# Substitutions in a nanobody against a Rhodobacterales DUF6455 domain-containing protein

Target sequence: MSDRETLRRHAGLVDKMATTLGVDLQEVAIEGSLRFDEISDAVLRCAECPNPGHCEAFLARYPAASKAPEYCRNTELLSRLIP

Starting nanobody (VHH): EVQLVESGGGLVQPGGSLRLSCAASGRSISDLDIAWYRQAPGKGRELVAGITLLGIILYADSVKGRFTISRDNAKNTLYLQMNSLRPEDTAVYYCVAIASYGSYRAPLRRDREDYWGQGTLVTVSS

Predicted complex (target, then binder):
């Protein structure tokens, strides 16, 4: 999988995980609650995830959740943004 | 260190267009998270549009479909094409770049550097 293809996949996973937790990443970035560079950091952390398949299954099974799976490398960021 | 110089602001009638430029020096624009912010009189600064170092593009809802952000890596320049301008777009527009020193794995605990240009004024008035 190419670097760009991997980043695209993981950008989608970060966005979907945030949405599942009730967070609109674009809106929180515009409001100033999420710094612009933190989006790049989140995608790069997600790209290092050893279990993207489990993440995809989790997101497919649960349209809403109160927290991310424990293996998620963005748990700290997302918990700060959950309303 | 990064230096940013905005240009292209001015007075324009509603419905008009302007193109803002931000010439960067010191580092390659392709290695930065870079964006346009604006500040209207009496208000705080707000994100208008940005390009992350990964190529992800964001727009504020108020400018979607009217503004286009782009960059020219060869000229090390960020652009904002502003079409269908409205009086509420009146503001000082700032180019902002964010760079981390050293390592991608360095903690982001207040060690990153935000670089701001001096701003360029856009006035939309009949």
């Amino acid at each position: 999988m190419s670097d760009r293809e991997t980043l695209r996949r993981h950008a989608g996973l970060v966005d979907k995980m945030a949405t599942t937790l009730g967070v609109d990443l674009q809106e929180v970035a515009i409001e100033g609650s999420l710094r612009f560079d933190e989006i790049s950091d989140a995608v790069l952390r997600c790209a290092e995830c050893p279990n993207p398949g489990h993440c995809e299954a989790f997101l497919a099974r649960y349209p809403a959740a109160s927290k991310a799976p424990e293996y998620c490398r963005n748990t700290e960021l997302l918990s700060r943004l959950i309303p | 260190e990064v230096q940013l110089v905005e240009s292209g602001g001015g007075l324009v009638q509603p419905g008009g267009s302007l193109r803002l430029s931000c010439a960067a020096s010191g580092r390659s624009i392709s290695d930065l998270d870079i964006a346009w912010y604006r500040q209207a009189p009496g208000k705080g600064r707000e994100l208008v549009a940005g390009i992350t170092l990964l190529g992800i593009i964001l727009y504020a809802d108020s400018v979607k479909g009217r503004f286009t952000i782009s960059r020219d890596n060869a000229k090390n320049t960020l652009y904002l094409q502003m079409n269908s301008l409205r009086p509420e777009d009146t503001a000082v527009y700032y180019c902002v770049a964010i760079a981390s020193y050293g390592s991608y794995r360095a903690p982001l605990r207040r060690d990153r550097e935000d670089y701001w240009g001096q701003g360029t004024l856009v006035t939309v008035s009949s």

The site is mostly helical. It combines the target's hydrophobic Ile30, Phe36, Ile39, Val43 and Leu44 with polar Ser40, acidic Asp37, Glu38, Asp41 and Glu48, and basic Arg35, Arg45 and Arg73.

All structures and binding changes here are computational predictions, not measurements. Each design is compared with the parent, meaning the best design so far. Substitutions are always in the nanobody, which is numbered sequentially.

## p.Asp33Ile and p.Asp114Gly

Replacing these CDR1 and CDR3 aspartates with isoleucine and glycine is expected to reduce affinity. Two negative charges go, but neither this design nor the starting nanobody docks reliably, so contacts cannot explain the result.

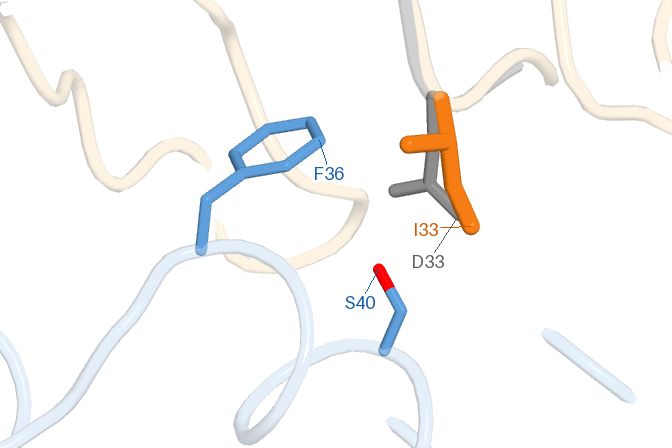
p.Asp33Ile near target Phe36 and Ser40, with the old binder overlaid on the new pose (old side chain gray, new orange, target residues blue). Throughout, dashed lines are the polar contacts of just the one model drawn; the text goes by what most predictions agree on, which may be fewer bonds.

## p.Thr52Ser and p.Tyr59Asp

Serine at 52 with aspartate at 59 is also expected to reduce affinity. CDR2 loses a methyl group and trades an aromatic ring for a charge, and there is still no dependable pose to interpret.

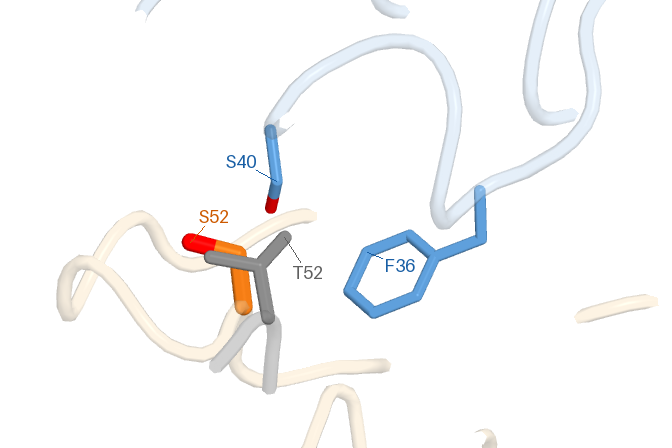
p.Thr52Ser beside target Phe36 and Ser40.

## p.Ile34Met and p.Gly50Met

With methionine at both positions, predicted affinity falls. CDR1 and CDR2 each receive a long, flexible side chain, but the binding geometry stays uncertain. The starting sequence remains the parent.

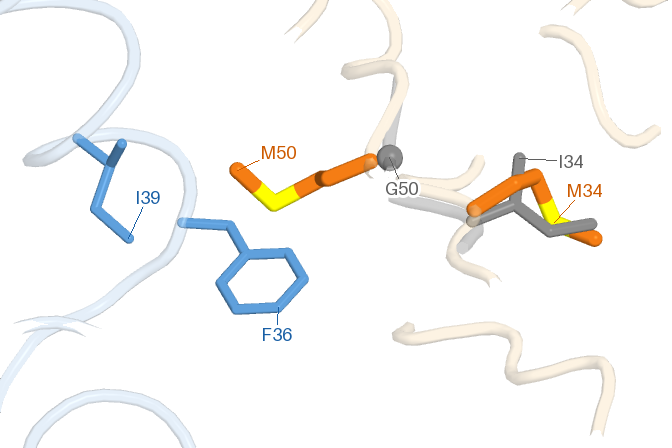
p.Gly50Met and p.Ile34Met near target Phe36 and Ile39, with the old binder overlaid on the new pose.

## p.Ile34Thr and p.Gly55Asp

Threonine at 34 and aspartate at 55 are expected to enhance affinity, and both carry forward. A credible pose now emerges, in which Thr34 only grazes target Phe36 and Asp55 has no stable partner. The benefit may be indirect, perhaps through the shapes of CDR1 and CDR2, and cannot be assigned to either substitution.

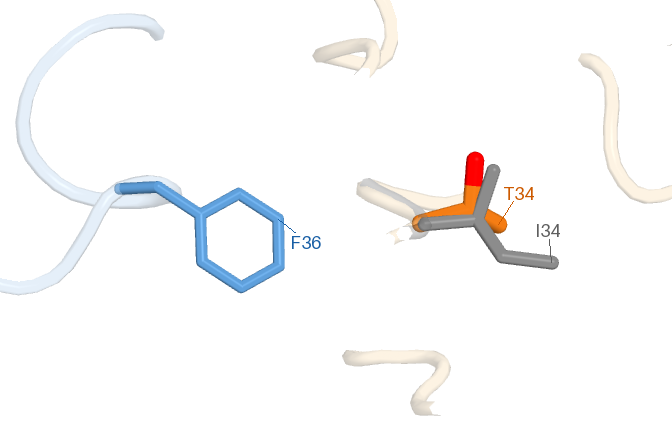
p.Ile34Thr beside target Phe36.

## p.Ala35Tyr and p.Arg112Trp

Introducing tyrosine and tryptophan here is expected to reduce affinity. In the parent, Ala35 sits against target Phe36, while CDR3 Arg112 forms a salt bridge to target Asp37 despite lying against the target's like-charged Arg35. The new design cannot be placed reliably. Crowding at 35 and loss of the salt bridge are both plausible causes.

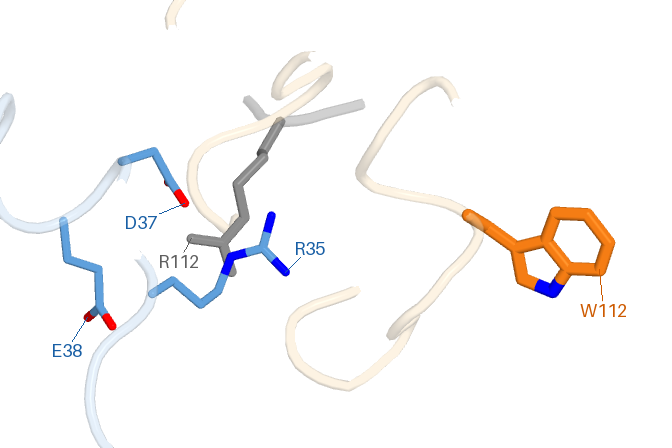
p.Arg112Trp superimposed on the parent's pose, near target Arg35, Asp37 and Glu38.

## p.Ile98Val and p.Leu108Tyr

These CDR3 changes to valine and tyrosine are expected to enhance affinity, giving a new parent. The smaller Val98 keeps isoleucine's packing against target Phe36 and Asp37. Tyr108 reaches target Arg45, whereas Leu108 has no lasting contact, and binder Leu58 gains contact with target Phe36. Aromatic rings pair well with arginine, which may help, though neither substitution is tested alone.

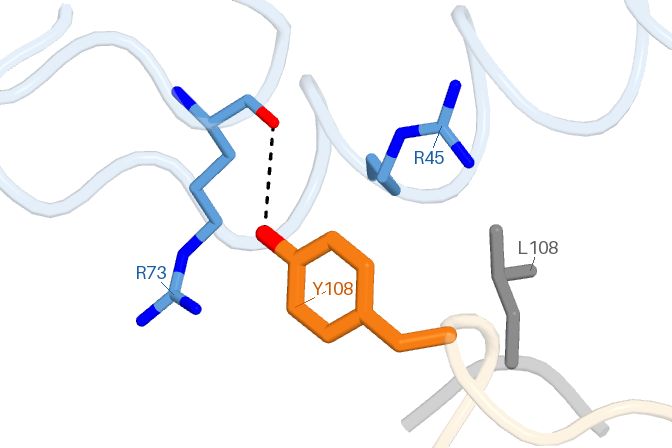
p.Leu108Tyr near target Arg45 and Arg73, with the old binder overlaid on the new pose.

## p.Leu58Val, p.Tyr108Phe and p.Arg112Ile

Together, Val58, Phe108 and Ile112 are expected to reduce affinity sharply. Shortening CDR2 residue 58 keeps target Gln26 but exchanges Phe36 and Ile39 for Ile30. Phe108 loses target Arg45, and Ile112 cannot reproduce arginine's salt bridges to target Asp37 and Asp41. Binder Arg110 loses its bridge to Asp41 too, while binder Asp61 approaches the like-charged target Glu27. New packing by binder Ile56 and Tyr104 apparently cannot compensate.

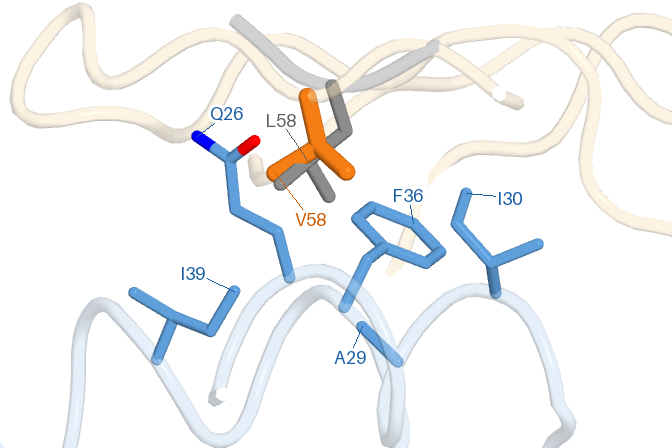
p.Leu58Val among target Gln26, Ala29, Ile30, Phe36 and Ile39.

## p.Asp33Leu and p.Leu54Phe

A large drop in affinity is predicted for leucine at 33 with phenylalanine at 54. The parent's Asp33 lies against target Phe36 and Asp37 and hydrogen-bonds to Ser40, while its Leu54 covers target Ser40 and Val43. The design has no trustworthy pose, possibly because the bulkier, nonpolar pair fits poorly around that serine.

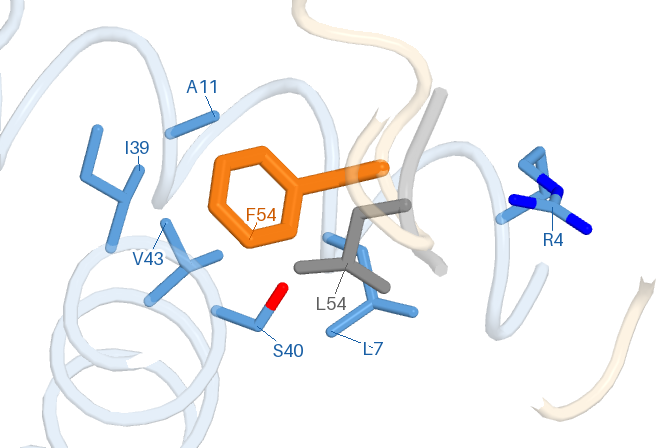
p.Leu54Phe superimposed on the parent's pose, with target residues including Leu7, Ser40 and Val43.

## p.Asp33Asn and p.Asp114Glu

The conservative switches to asparagine and glutamate are expected to leave affinity about unchanged, so the parent stays. Asn33 still rests on target Phe36 and Asp37, and binder Thr52 takes over hydrogen bonding to target Ser40. Glu114 loses aspartate's salt bridge to target Arg35, and binder Arg110 and Arg112 lose theirs to target Asp41. These bridges seem either dispensable or offset here.

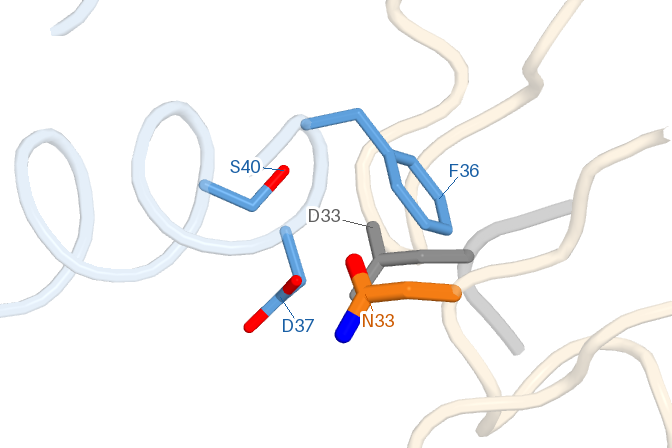
p.Asp33Asn beside target Phe36, Asp37 and Ser40.

## p.Leu54Phe and p.Arg112Gln

Pairing Phe54 with Gln112 is expected to reduce affinity. The ring keeps leucine's contacts and adds target Leu7 and Leu44, so it can be accommodated. Neutral Gln112, however, only brushes target Asp37, giving up arginine's salt bridges. The lost charge may outweigh the added packing, although the phenylalanine could carry its own cost.

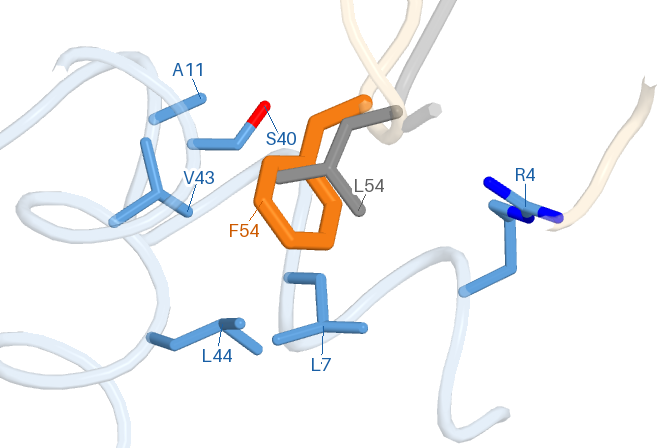
p.Leu54Phe with target residues including Leu7, Ser40, Val43 and Leu44.

## p.Leu53Asp, p.Arg105Tyr and p.Arg110Phe

Expected affinity falls steeply with Asp53, Tyr105 and Phe110. In the parent, Leu53 rests on target Ser40, Arg110 pairs with target Asp41, and Arg105 has no consistent partner. The design no longer docks convincingly. Adding an acid while removing two arginines probably suits this acidic stretch of the target poorly.

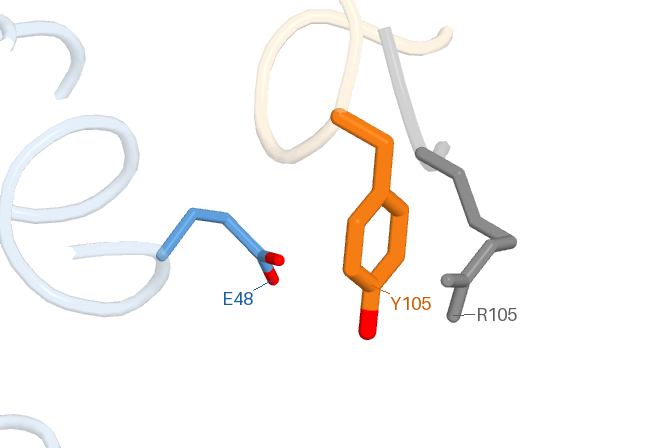
p.Arg105Tyr superimposed on the parent's pose, near target Glu48.

## p.Asp33Ser and p.Asp114Glu

Little change in affinity is expected from serine at 33 with glutamate at 114, and neither is kept. The pose shifts, but Ser33 holds on to target Phe36 and Asp37, and binder Thr52 again supplies the hydrogen bond to target Ser40. Binder residues 114 and 110 lose their salt bridges, and Leu53 and Ala60 lose packing. The contacts do not show why this costs so little.

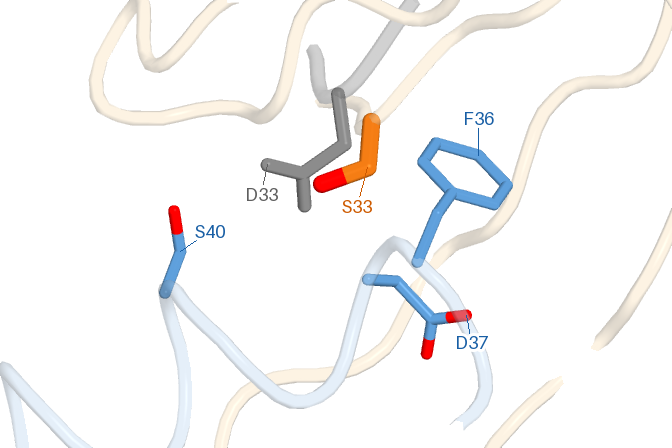
p.Asp33Ser beside target Phe36, Asp37 and Ser40.

## p.Val98Ile and p.Arg110Phe

Restoring Ile98 alongside Phe110 is expected to reduce affinity greatly. Ile98 keeps target Asp37 but loses Phe36, which also parts from binder Tyr37 while meeting binder Thr52. Phe110 finds nothing to replace the salt bridge to target Asp41. Since that bridge disappears in neutral designs too, disturbed packing or loss of the positive charge itself may contribute.

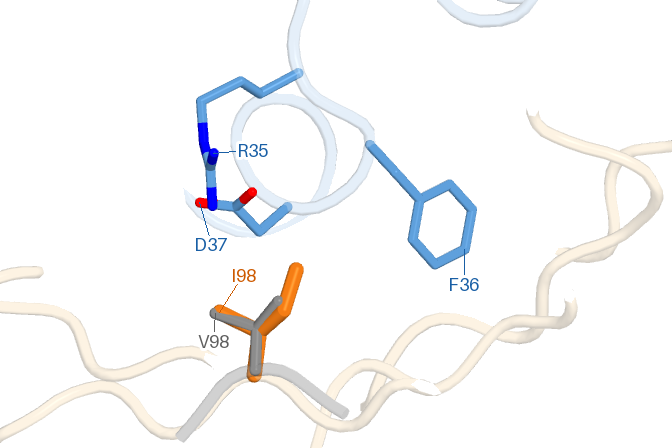
p.Val98Ile beside target Arg35, Phe36 and Asp37.

## p.Ile56Leu and p.Arg112Asn

Leucine at 56 with asparagine at 112 lowers predicted affinity. Leu56 settles against target Gln26 and Ile39, which isoleucine only skims, but binder Leu47, Leu58 and Ala60 lose packing contacts. Asn112 offers target Asp37 a hydrogen bond, plausibly a poor exchange for arginine's salt bridges, even with new hydrogen bonds from binder Leu53 and Ser100.

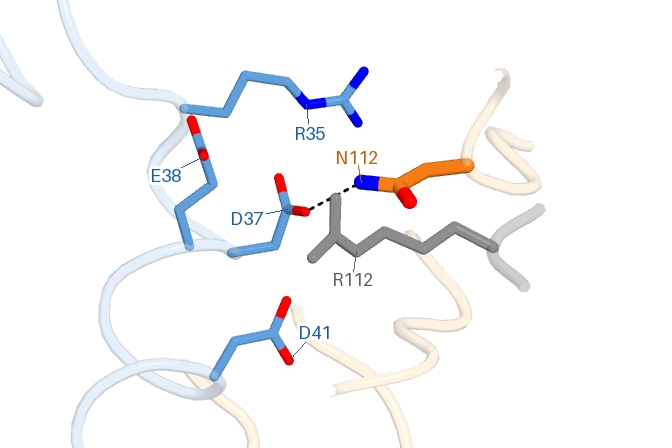
p.Arg112Asn among target Arg35, Asp37, Glu38 and Asp41.

## p.Ile56Asp, p.Tyr108Ile and p.Arg110Lys

The combination of Asp56, Ile108 and Lys110 is expected to reduce affinity. Asp56 brings a charge to the edge of nonpolar target Ala11, Ile39 and Val43. Ile108 loses target Arg45, and binder Leu58 leaves target Phe36. Lys110 remains positive yet fails to hold target Asp41, hinting that arginine's reach or geometry matters.

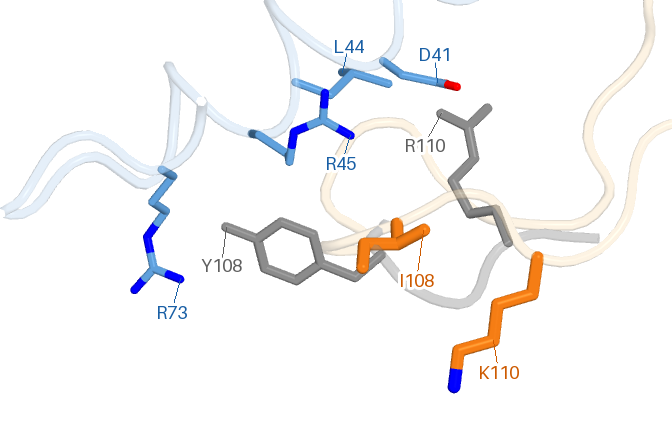
p.Tyr108Ile and p.Arg110Lys near target Asp41, Leu44, Arg45 and Arg73.

## p.Asp33Ser, p.Gly102Arg and p.Tyr108Leu

Ser33, Arg102 and a return to Leu108 are expected to enhance affinity, and all are kept. Where glycine has no stable contact, CDR3 Arg102 forms a salt bridge to target Glu48. Residue 108 moves from target Arg45 to Arg73. Ser33 preserves its packing, with binder Thr52 taking over the hydrogen bond to target Ser40. Binder Leu47 and Thr52 close in on target Phe36, while Leu47 and Ala60 release target Ile30. The new charge pair is an attractive explanation, but its effect is not isolated.

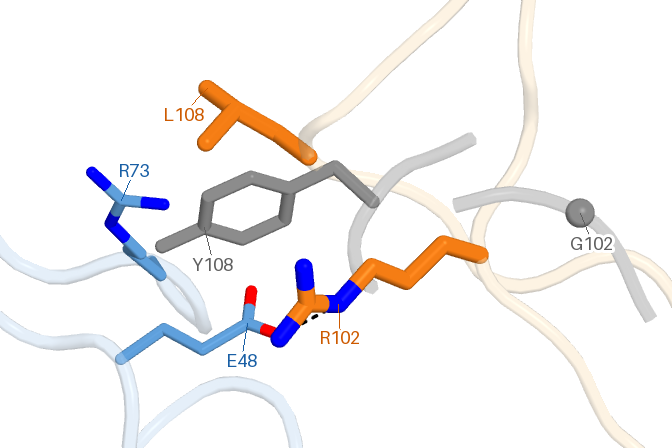
p.Tyr108Leu and p.Gly102Arg near target Glu48 and Arg73, with the old binder overlaid on the new pose.

## The resulting nanobody and what the target wants

The best design carries p.Asp33Ser, p.Ile34Thr, p.Gly55Asp, p.Ile98Val and p.Gly102Arg. Its expected affinity is far above that of the start, with moderate confidence in the modelled interface.

Final sequence: EVQLVESGGGLVQPGGSLRLSCAASGRSISDLSTAWYRQAPGKGRELVAGITLLDIILYADSVKGRFTISRDNAKNTLYLQMNSLRPEDTAVYYCVAVASYRSYRAPLRRDREDYWGQGTLVTVSS

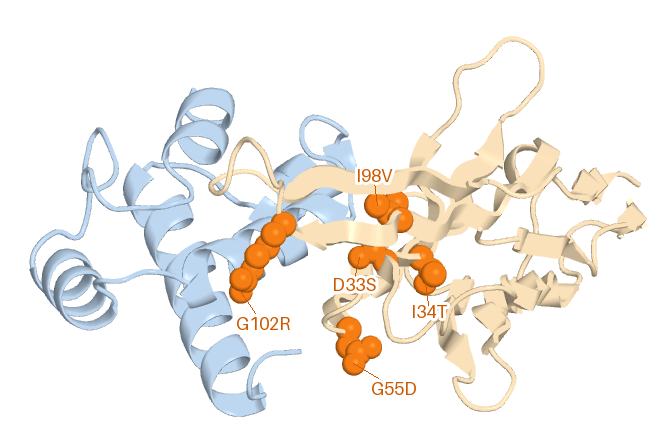
The final complex, with the target pale blue, the binder pale orange and side chains that differ from the start as orange spheres.

The predictions favor a snug pocket around target Phe36, built from binder Ser33, Ala35, Thr52, Leu58, Val96 and Val98, plus framework Tyr37 and Leu47. Alongside it, binder Thr52 hydrogen-bonds to target Ser40, Leu53 rests on that serine, and Leu54 extends to target Val43 and Leu44. Small polar residues are tolerated at binder position 33, and Thr34 with Asp55 is favored despite little direct contact.

They also favor CDR3 arginines facing the target's acids: binder Arg102 with Glu48, Arg110 with Asp41, and Arg112 with Asp37 and Glu38. The bridge from binder Asp114 to target Arg35 appears less important, and either tyrosine or leucine can serve at 108, depending on context.

The predictions disfavor designs that replace binder Arg110 or Arg112, make position 33 hydrophobic, or put aromatic rings at 35 or 54. Because every design combines substitutions, these position-level preferences remain inferences.